# Editing a minibinder against a DUF3788 domain-containing protein

The target is a DUF3788 domain-containing protein from Bacillota.

Target sequence: MYTSTVERFMDKNVIPTSLEIGDFLGKEAYNRLSKLETFLHDSYDLIRELKFPFGNNYGWGYKYSHKNKLLCYVFFERGSFTVTITIGKNELKKLYKELDKMIPKTKKLWENRYPCGDGGWIHYRVENDNELMDVQKLVCIKKKPKQR

Starting binder sequence: DEIAEAMTDAEREYLWFLRNMLDELNEMLEQAAKRGDDDDADAEELRWMRGEVKRAIRDLLRKVYRRRR

Folding the sequences together gives this model.
């Protein structure tokens, strides 16, 4: 079962500002989140919401969607962020075509997923650019990006 | 309640996640209905996920209940 081991914004009644989020993430994680957001903006008709969706165990984060399609959540952590991604039944065929090409951490997170039918949820703590690249691939598996 | 007290910490966290995910899915389905998108494939996927989350909650509670016996 997932339980965060790093500090997050855990007070529902205290909404973090963009400056506080950036300071909390630190330079490298902020830059990686910026890269993720650029990818999402370029790829989808992106809706971003600052939310407290899963209670005090998860804290404040961004919800990213494209209309009715849930893309992912990002939870802010001191020095990093975690991306929560669901893979549903319509996405499994694409996932399994690409999974062998992904880094070992990604495969392990999928094996240890929160199950939901044949699919499920993974909580991907992103700590380097290779992990970020796999997160982007997982989002592409969920929804084909726009042609640029 | 008595079932919640019989759970491990990991089981309680999983139940907490599932219940909050159910609320998120219900909210998204309400938004899809407001947009008139009930027949959309992505809305159909949300309904499938909601069903799977409900089943996961039921299965967890049954597992804990059987363990108490």
């Amino acid at each position: 079962m997932y339980t965060s081991t790093v500090e997050r914004f855990m007070d529902k009644n205290v909404i973090p500002t963009s400056l506080e989020i950036g300071d909390f993430l630190g330079k490298e994680a902020y830059n990686r989140l910026s890269k993720l957001e650029t990818f999402l903006h370029d790829s989808y008709d992106l809706i971003r919401e600052l939310k407290f969706p899963f209670g005090n165990n998860y804290g404040w984060g961004y919800k990213y969607s494209h209309k009715n399609k849930l893309l992912c959540y990002v939870f802010f952590e001191r020095g990093s962020f975690t991306v929560t991604i669901t893979i549903g039944k319509n996405e499994l065929k694409k996932l399994y075509k690409e999974l062998d090409k992904m880094i070992p951490k990604t495969k392990k997170l999928w094996e240890n997923r929160y199950p939901c039918g044949d699919g499920g949820w993974i909580h991907y703590r992103v700590e380097n650019d290779n992990e970020l690249m796999d997160v982007q691939k997982l989002v592409c598996i969920k929804k084909k990006p726009k042609q640029r | 309640d008595e079932i919640a007290e019989a759970m491990t910490d990991a089981e309680r966290e999983y139940l907490w996640f599932l219940r909050n995910m159910l609320d998120e899915l219900n909210e998204m389905l309400e938004q899809a209905a407001k947009r008139g998108d009930d027949d959309d494939a992505d809305a159909e996927e949300l309904r499938w996920m909601r069903g799977e989350v409900k089943r996961a909650i039921r299965d967890l509670l049954r597992k804990v209940y059987r363990r108490r016996r």

All structures and binding effects described here come from computation, not measurement.

## D37P

With D37P, the predicted affinity of the binder falls sharply. In the starting design, which is the first template, loop residue D37 forms a salt bridge with target K67 and a hydrogen bond to target N68. Proline's side chain can make neither and also restricts the backbone, so either change may explain why the candidate has no reliable bound structure.

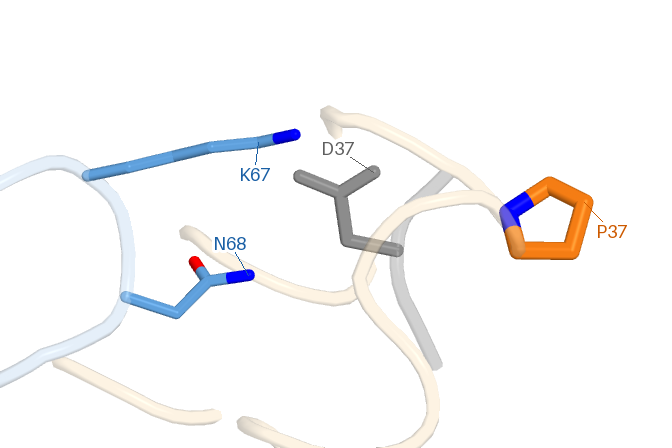
D37P laid onto the earlier design's pose, with the old side chain gray, the new one orange, and target K67 and N68 blue. Dashes in these pictures mark polar contacts in a single prediction; only those that persist from model to model count as bonds in the text.

## E24F

In this binder, E24F greatly reduces predicted binding. E24, on helix 2, pairs with target K51 and K63, hydrogen-bonds to Y73 and lies against P53 and F54. Phenylalanine might suit the aromatic neighbours, but it gives the lysines no countercharge. The candidate cannot be placed with confidence, which suggests that the carboxylate is an anchor.

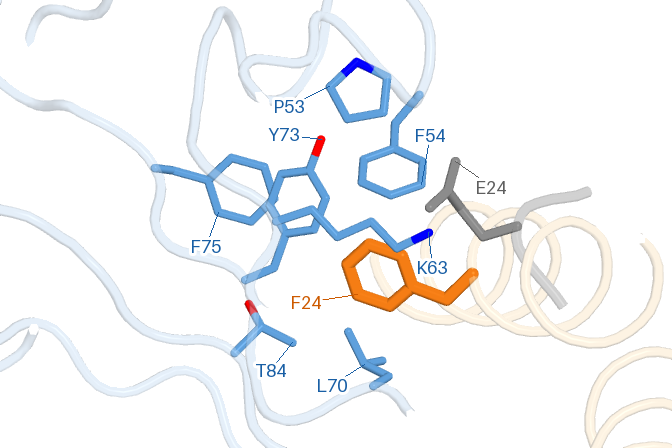
E24F among target residues including P53, F54, K63 and Y73.

## E52I

Following E52I, the binder is predicted to bind more weakly. E52, on helix 3, only grazes target C116 and G117. Isoleucine settles against C116, while binder A10 loses contact with target M1. The added nonpolar contact brings no net benefit, and the cause of the decline is unclear.

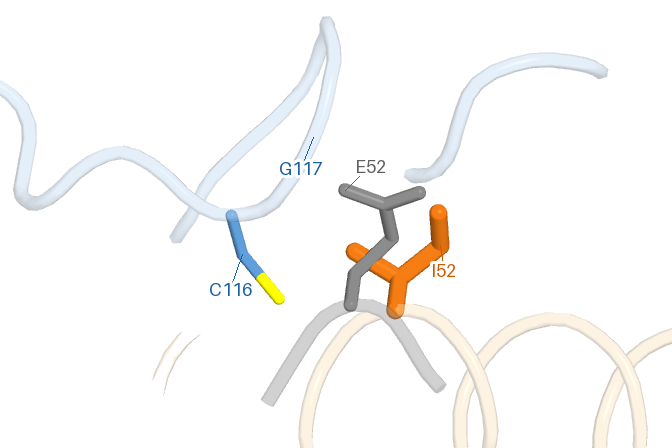
E52I beside target C116 and G117.

## A32D

The A32D candidate is computed to engage the target far less strongly than the template does. A32, on helix 2, just brushes target N68, and no dependable complex emerges with aspartate there. A larger, charged group may be hard to accommodate so close to where the binder's acidic loop meets N68.

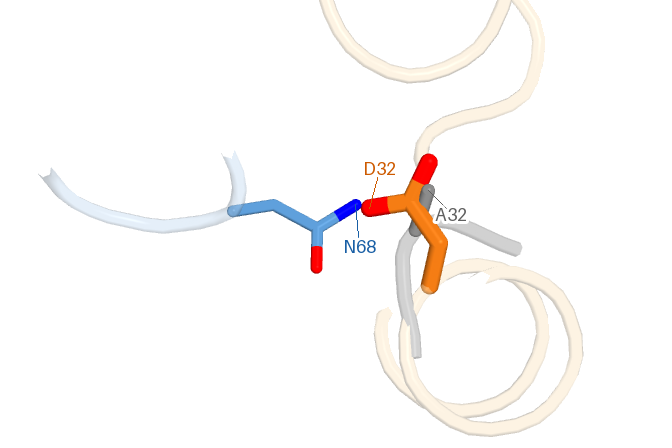
A32D beside target N68.

## R35K

With R35K, modelled affinity drops steeply. Binder R35 hydrogen-bonds to target N68, whereas the lysine candidate has no trustworthy placement. Since the positive charge is preserved, the likely loss is arginine's reach or its flat guanidinium group with several hydrogen-bond donors.

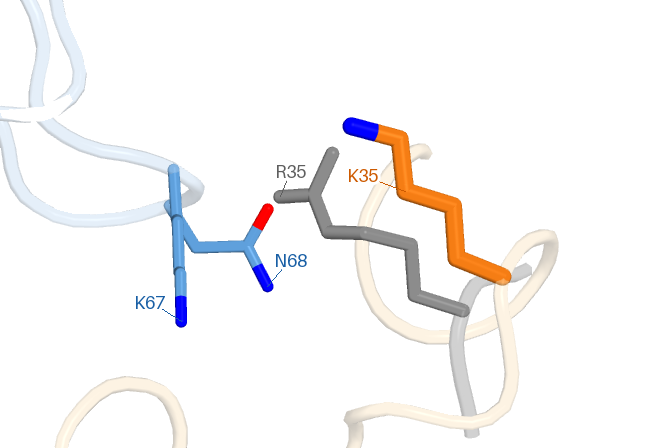
R35K near target K67 and N68.

## D37W

D37W severely reduces this binder's predicted binding. Like proline, tryptophan removes the carboxylate that engages target K67 and N68, and the bound arrangement again becomes uncertain. A shared result from such different replacements points to the loss of aspartate, though the bulky ring may add to the cost.

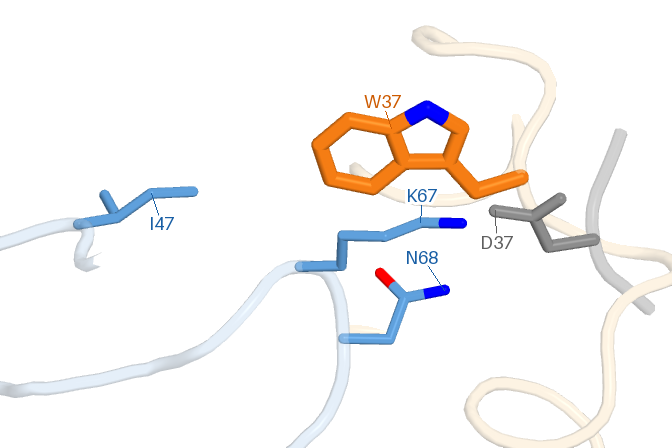
D37W with target I47, K67 and N68.

## N20G

Following N20G, the binder is expected to bind more strongly. N20, on helix 2, rests against target F54, while glycine only skims P53 and F54. Binder W16 gives up its hydrogen bond to the F54 backbone, but contacts appear elsewhere: binder L18 meets target W121, E24 lies along target K51, and D37 gains a backbone hydrogen bond to target N68.

Glycine usually destabilizes a helix, so removing the side chain may compensate by letting the binder seat better. This candidate becomes the template.

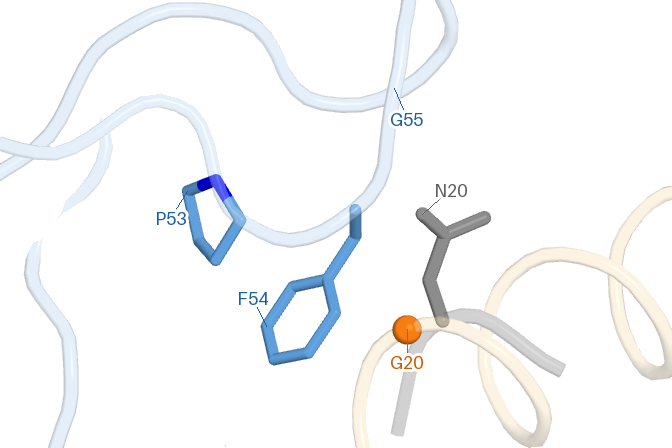
N20G beside target P53, F54 and G55.

## A10P

The A10P candidate is predicted to engage the target about as strongly as the template. Both side chains touch target M1, and binder Y14 now does too. Proline is often tolerated near the start of a helix, which may apply here in helix 2. The edit is not carried forward.

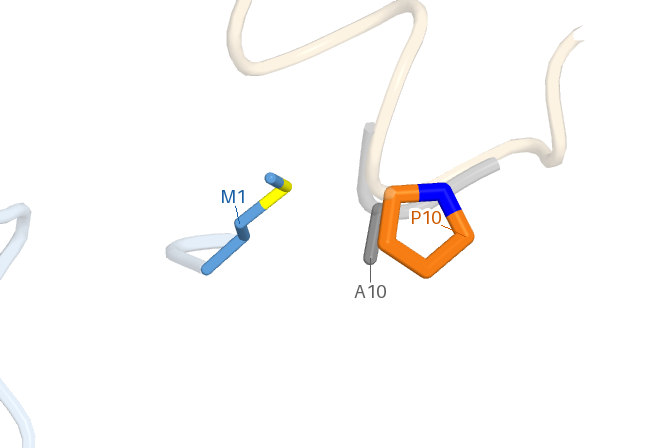
A10P beside target M1.

## A43T

With A43T, computed affinity stays roughly where it was. Binder A43 hardly reaches target N68, whereas threonine hydrogen-bonds to it. Binder D37, however, loses its backbone hydrogen bond to the same residue, so one bond may simply replace another. The template keeps A43.

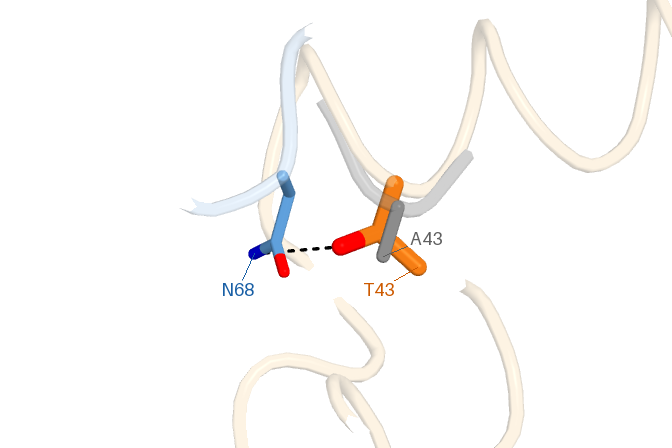
A43T beside target N68.

## M28L

In this binder, M28L sharply reduces modelled binding. M28, on helix 2, fits against target K63, N68 and L70, while leucine makes only glancing contact with K63, L70 and Y73. Binder E13, F17 and E24 each lose some packing, although W16 and R35 gain some. Both side chains are hydrophobic, so shape is the probable cause: slender, flexible methionine reaches a surface that shorter, branched leucine cannot fill.

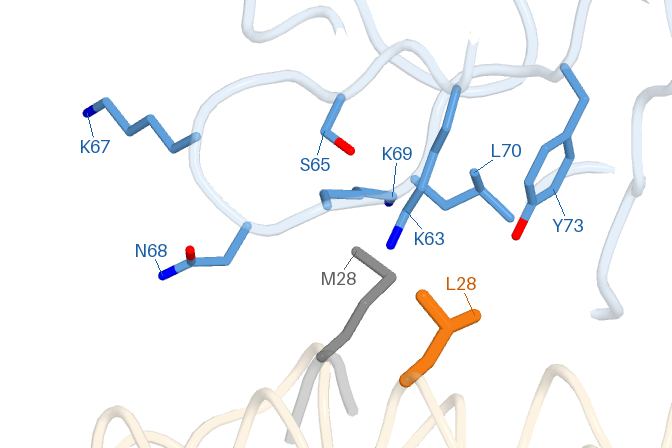
M28L among target residues including K63, N68, L70 and Y73.

## D37Q

Following D37Q, the binder is predicted to hold the target more weakly. Glutamine retains a hydrogen bond to target N68, but loses the backbone bond to it and the salt bridge with target K67. The penalty is milder than those of proline and tryptophan on the earlier template. Together, the three suggest that a neutral polar group does only part of aspartate's work.

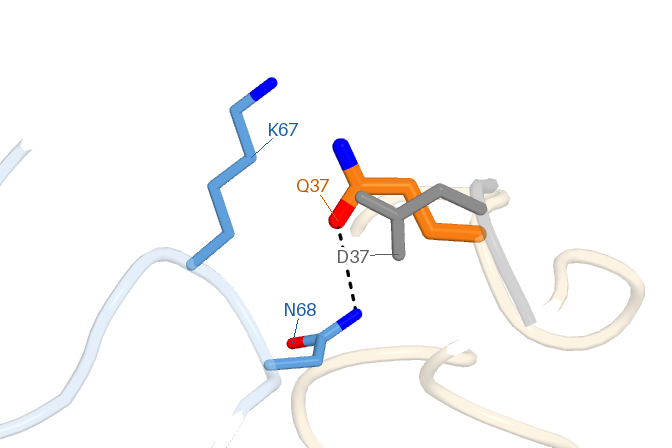
D37Q near target K67 and N68.

## E13T

The E13T candidate engages the target, by computation, about as strongly as the template. Binder E13 touches target M1 and N57 and hydrogen-bonds to N57. Threonine loses M1 but preserves both interactions with N57, and binder E52 gains contact with target C116. A small polar residue appears sufficient here, though the template keeps E13.

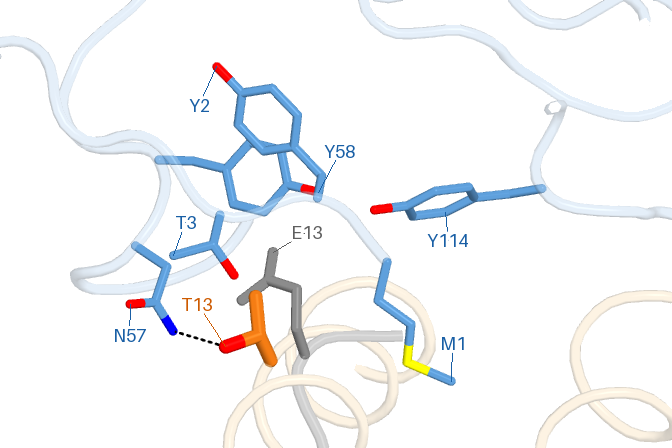
E13T with target residues including M1, T3, N57 and Y58.

## E45L

With E45L, predicted affinity falls far below the template's. E45, on helix 3, forms a salt bridge with target K69 while lying near the like-charged target E91. Leucine removes attraction and repulsion together, and no credible complex results. The salt bridge seems to outweigh the unfavorable neighbour.

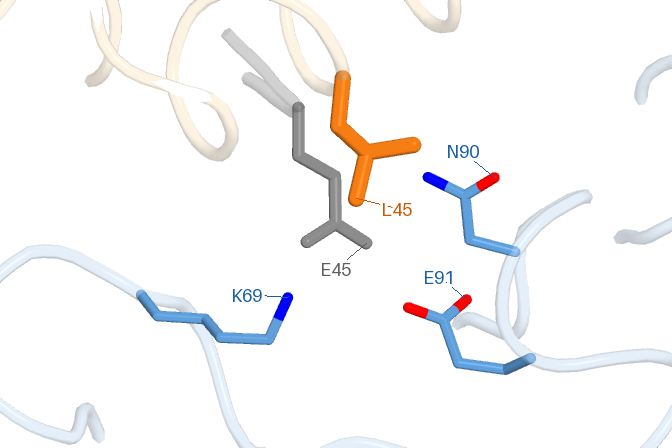
E45L near target K69, N90 and E91.

## A56L

In this binder, A56L boosts predicted binding. A56, on helix 3, scarcely reaches target C116, whereas leucine lies against both C116 and W121. It probably extends the hydrophobic cluster that binder F17 and L18 form around that tryptophan.

Elsewhere, binder E13 gains a hydrogen bond to target T3, W16 meets target G55, and D42 pairs with target K69. Binder Y14 loses its bond to the target P115 backbone, and F17 leaves target T84. The candidate becomes the template, carrying N20G and A56L.

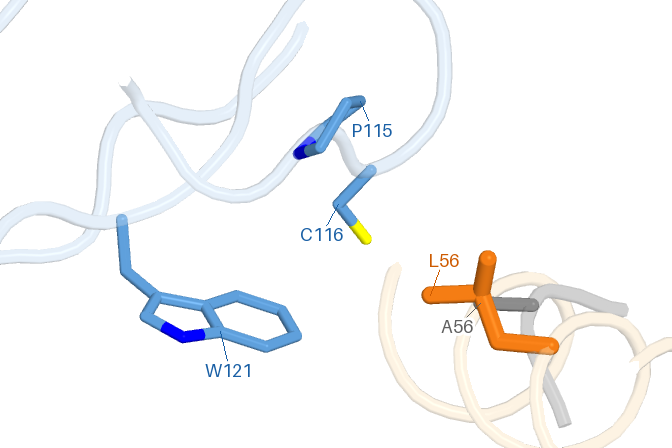
A56L beside target P115, C116 and W121.

## R62A

Following R62A, the binder is expected to bind about as strongly as before. Neither residue at this helix 3 position makes lasting contact with the target. The contacts of binder E13 with target T3 and binder W16 with target G55 disappear, suggesting that they contribute little. The edit is not retained.

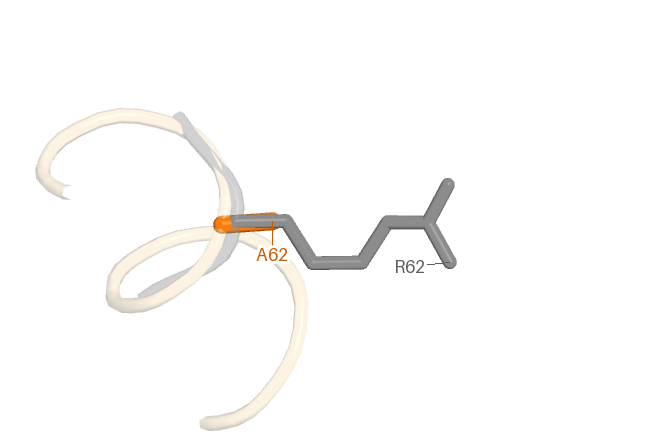
R62A, with no target residue close enough to be drawn.

## D59A

The D59A candidate roughly matches the template in modelled binding. Binder position 59 has no consistent target partner before or after the edit. The same E13 and W16 contacts vanish, as does the salt bridge from binder D37 to target K67. This cautions against attributing D37's importance to that bridge alone, since its size and hydrogen-bond geometry may also matter. The template is unchanged.

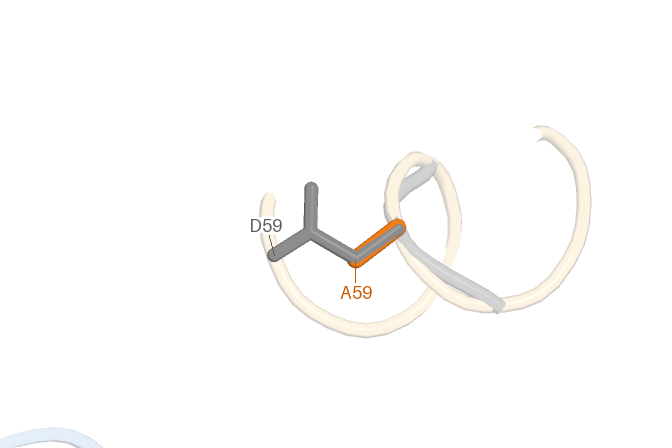
D59A, with no target residue near enough to appear.

## L46P

With L46P, computed affinity falls. Binder L46 rests against target N68, which proline hardly touches. Binder D37 loses both hydrogen bonds to N68, and D42 its salt bridge with target K69. New contacts from binder M28 to target K69 and E45 to target K142 apparently do not compensate. Proline within helix 3 probably distorts it and shifts the preceding loop, and the template keeps L46.

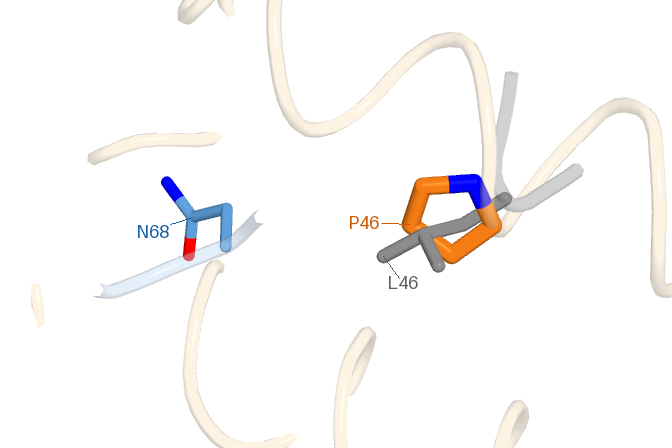
L46P beside target N68.

## The final design: N20G and A56L

The best design carries N20G and A56L and is predicted to bind far more strongly than the starting binder.

Final binder sequence: DEIAEAMTDAEREYLWFLRGMLDELNEMLEQAAKRGDDDDADAEELRWMRGEVKRLIRDLLRKVYRRRR

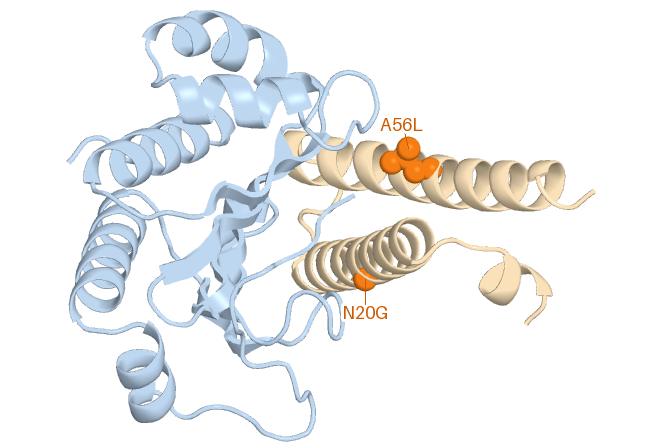
The whole final complex, with the target pale blue, the binder pale orange, and the side chains that differ from the start as orange spheres.

## What this target wants from a binder

The predictions favor precisely placed acidic groups facing the target's lysines: binder E24 at K51 and K63, D37 at K67 and neighbouring N68, and E45 at K69. Around target N68, they also favor methionine at binder position 28, arginine at 35 and leucine at 46, with alanine preferred to aspartate at 32.

Target W121 and C116 call for hydrophobic packing, where leucine at binder position 56 improves predicted binding over alanine. Binder Y14, F17 and L18 also surround W121, although no candidate tests them. Beside target F54, glycine is favored over asparagine at binder position 20.

The changes to avoid are removing the anchoring carboxylates, putting proline at binder position 37 or 46, and assuming that conservative swaps such as M28L and R35K are harmless. Added hydrophobic contact is not always rewarded, as E52I shows. Binder positions 10, 13, 43, 59 and 62 accept the replacements tried with little predicted effect.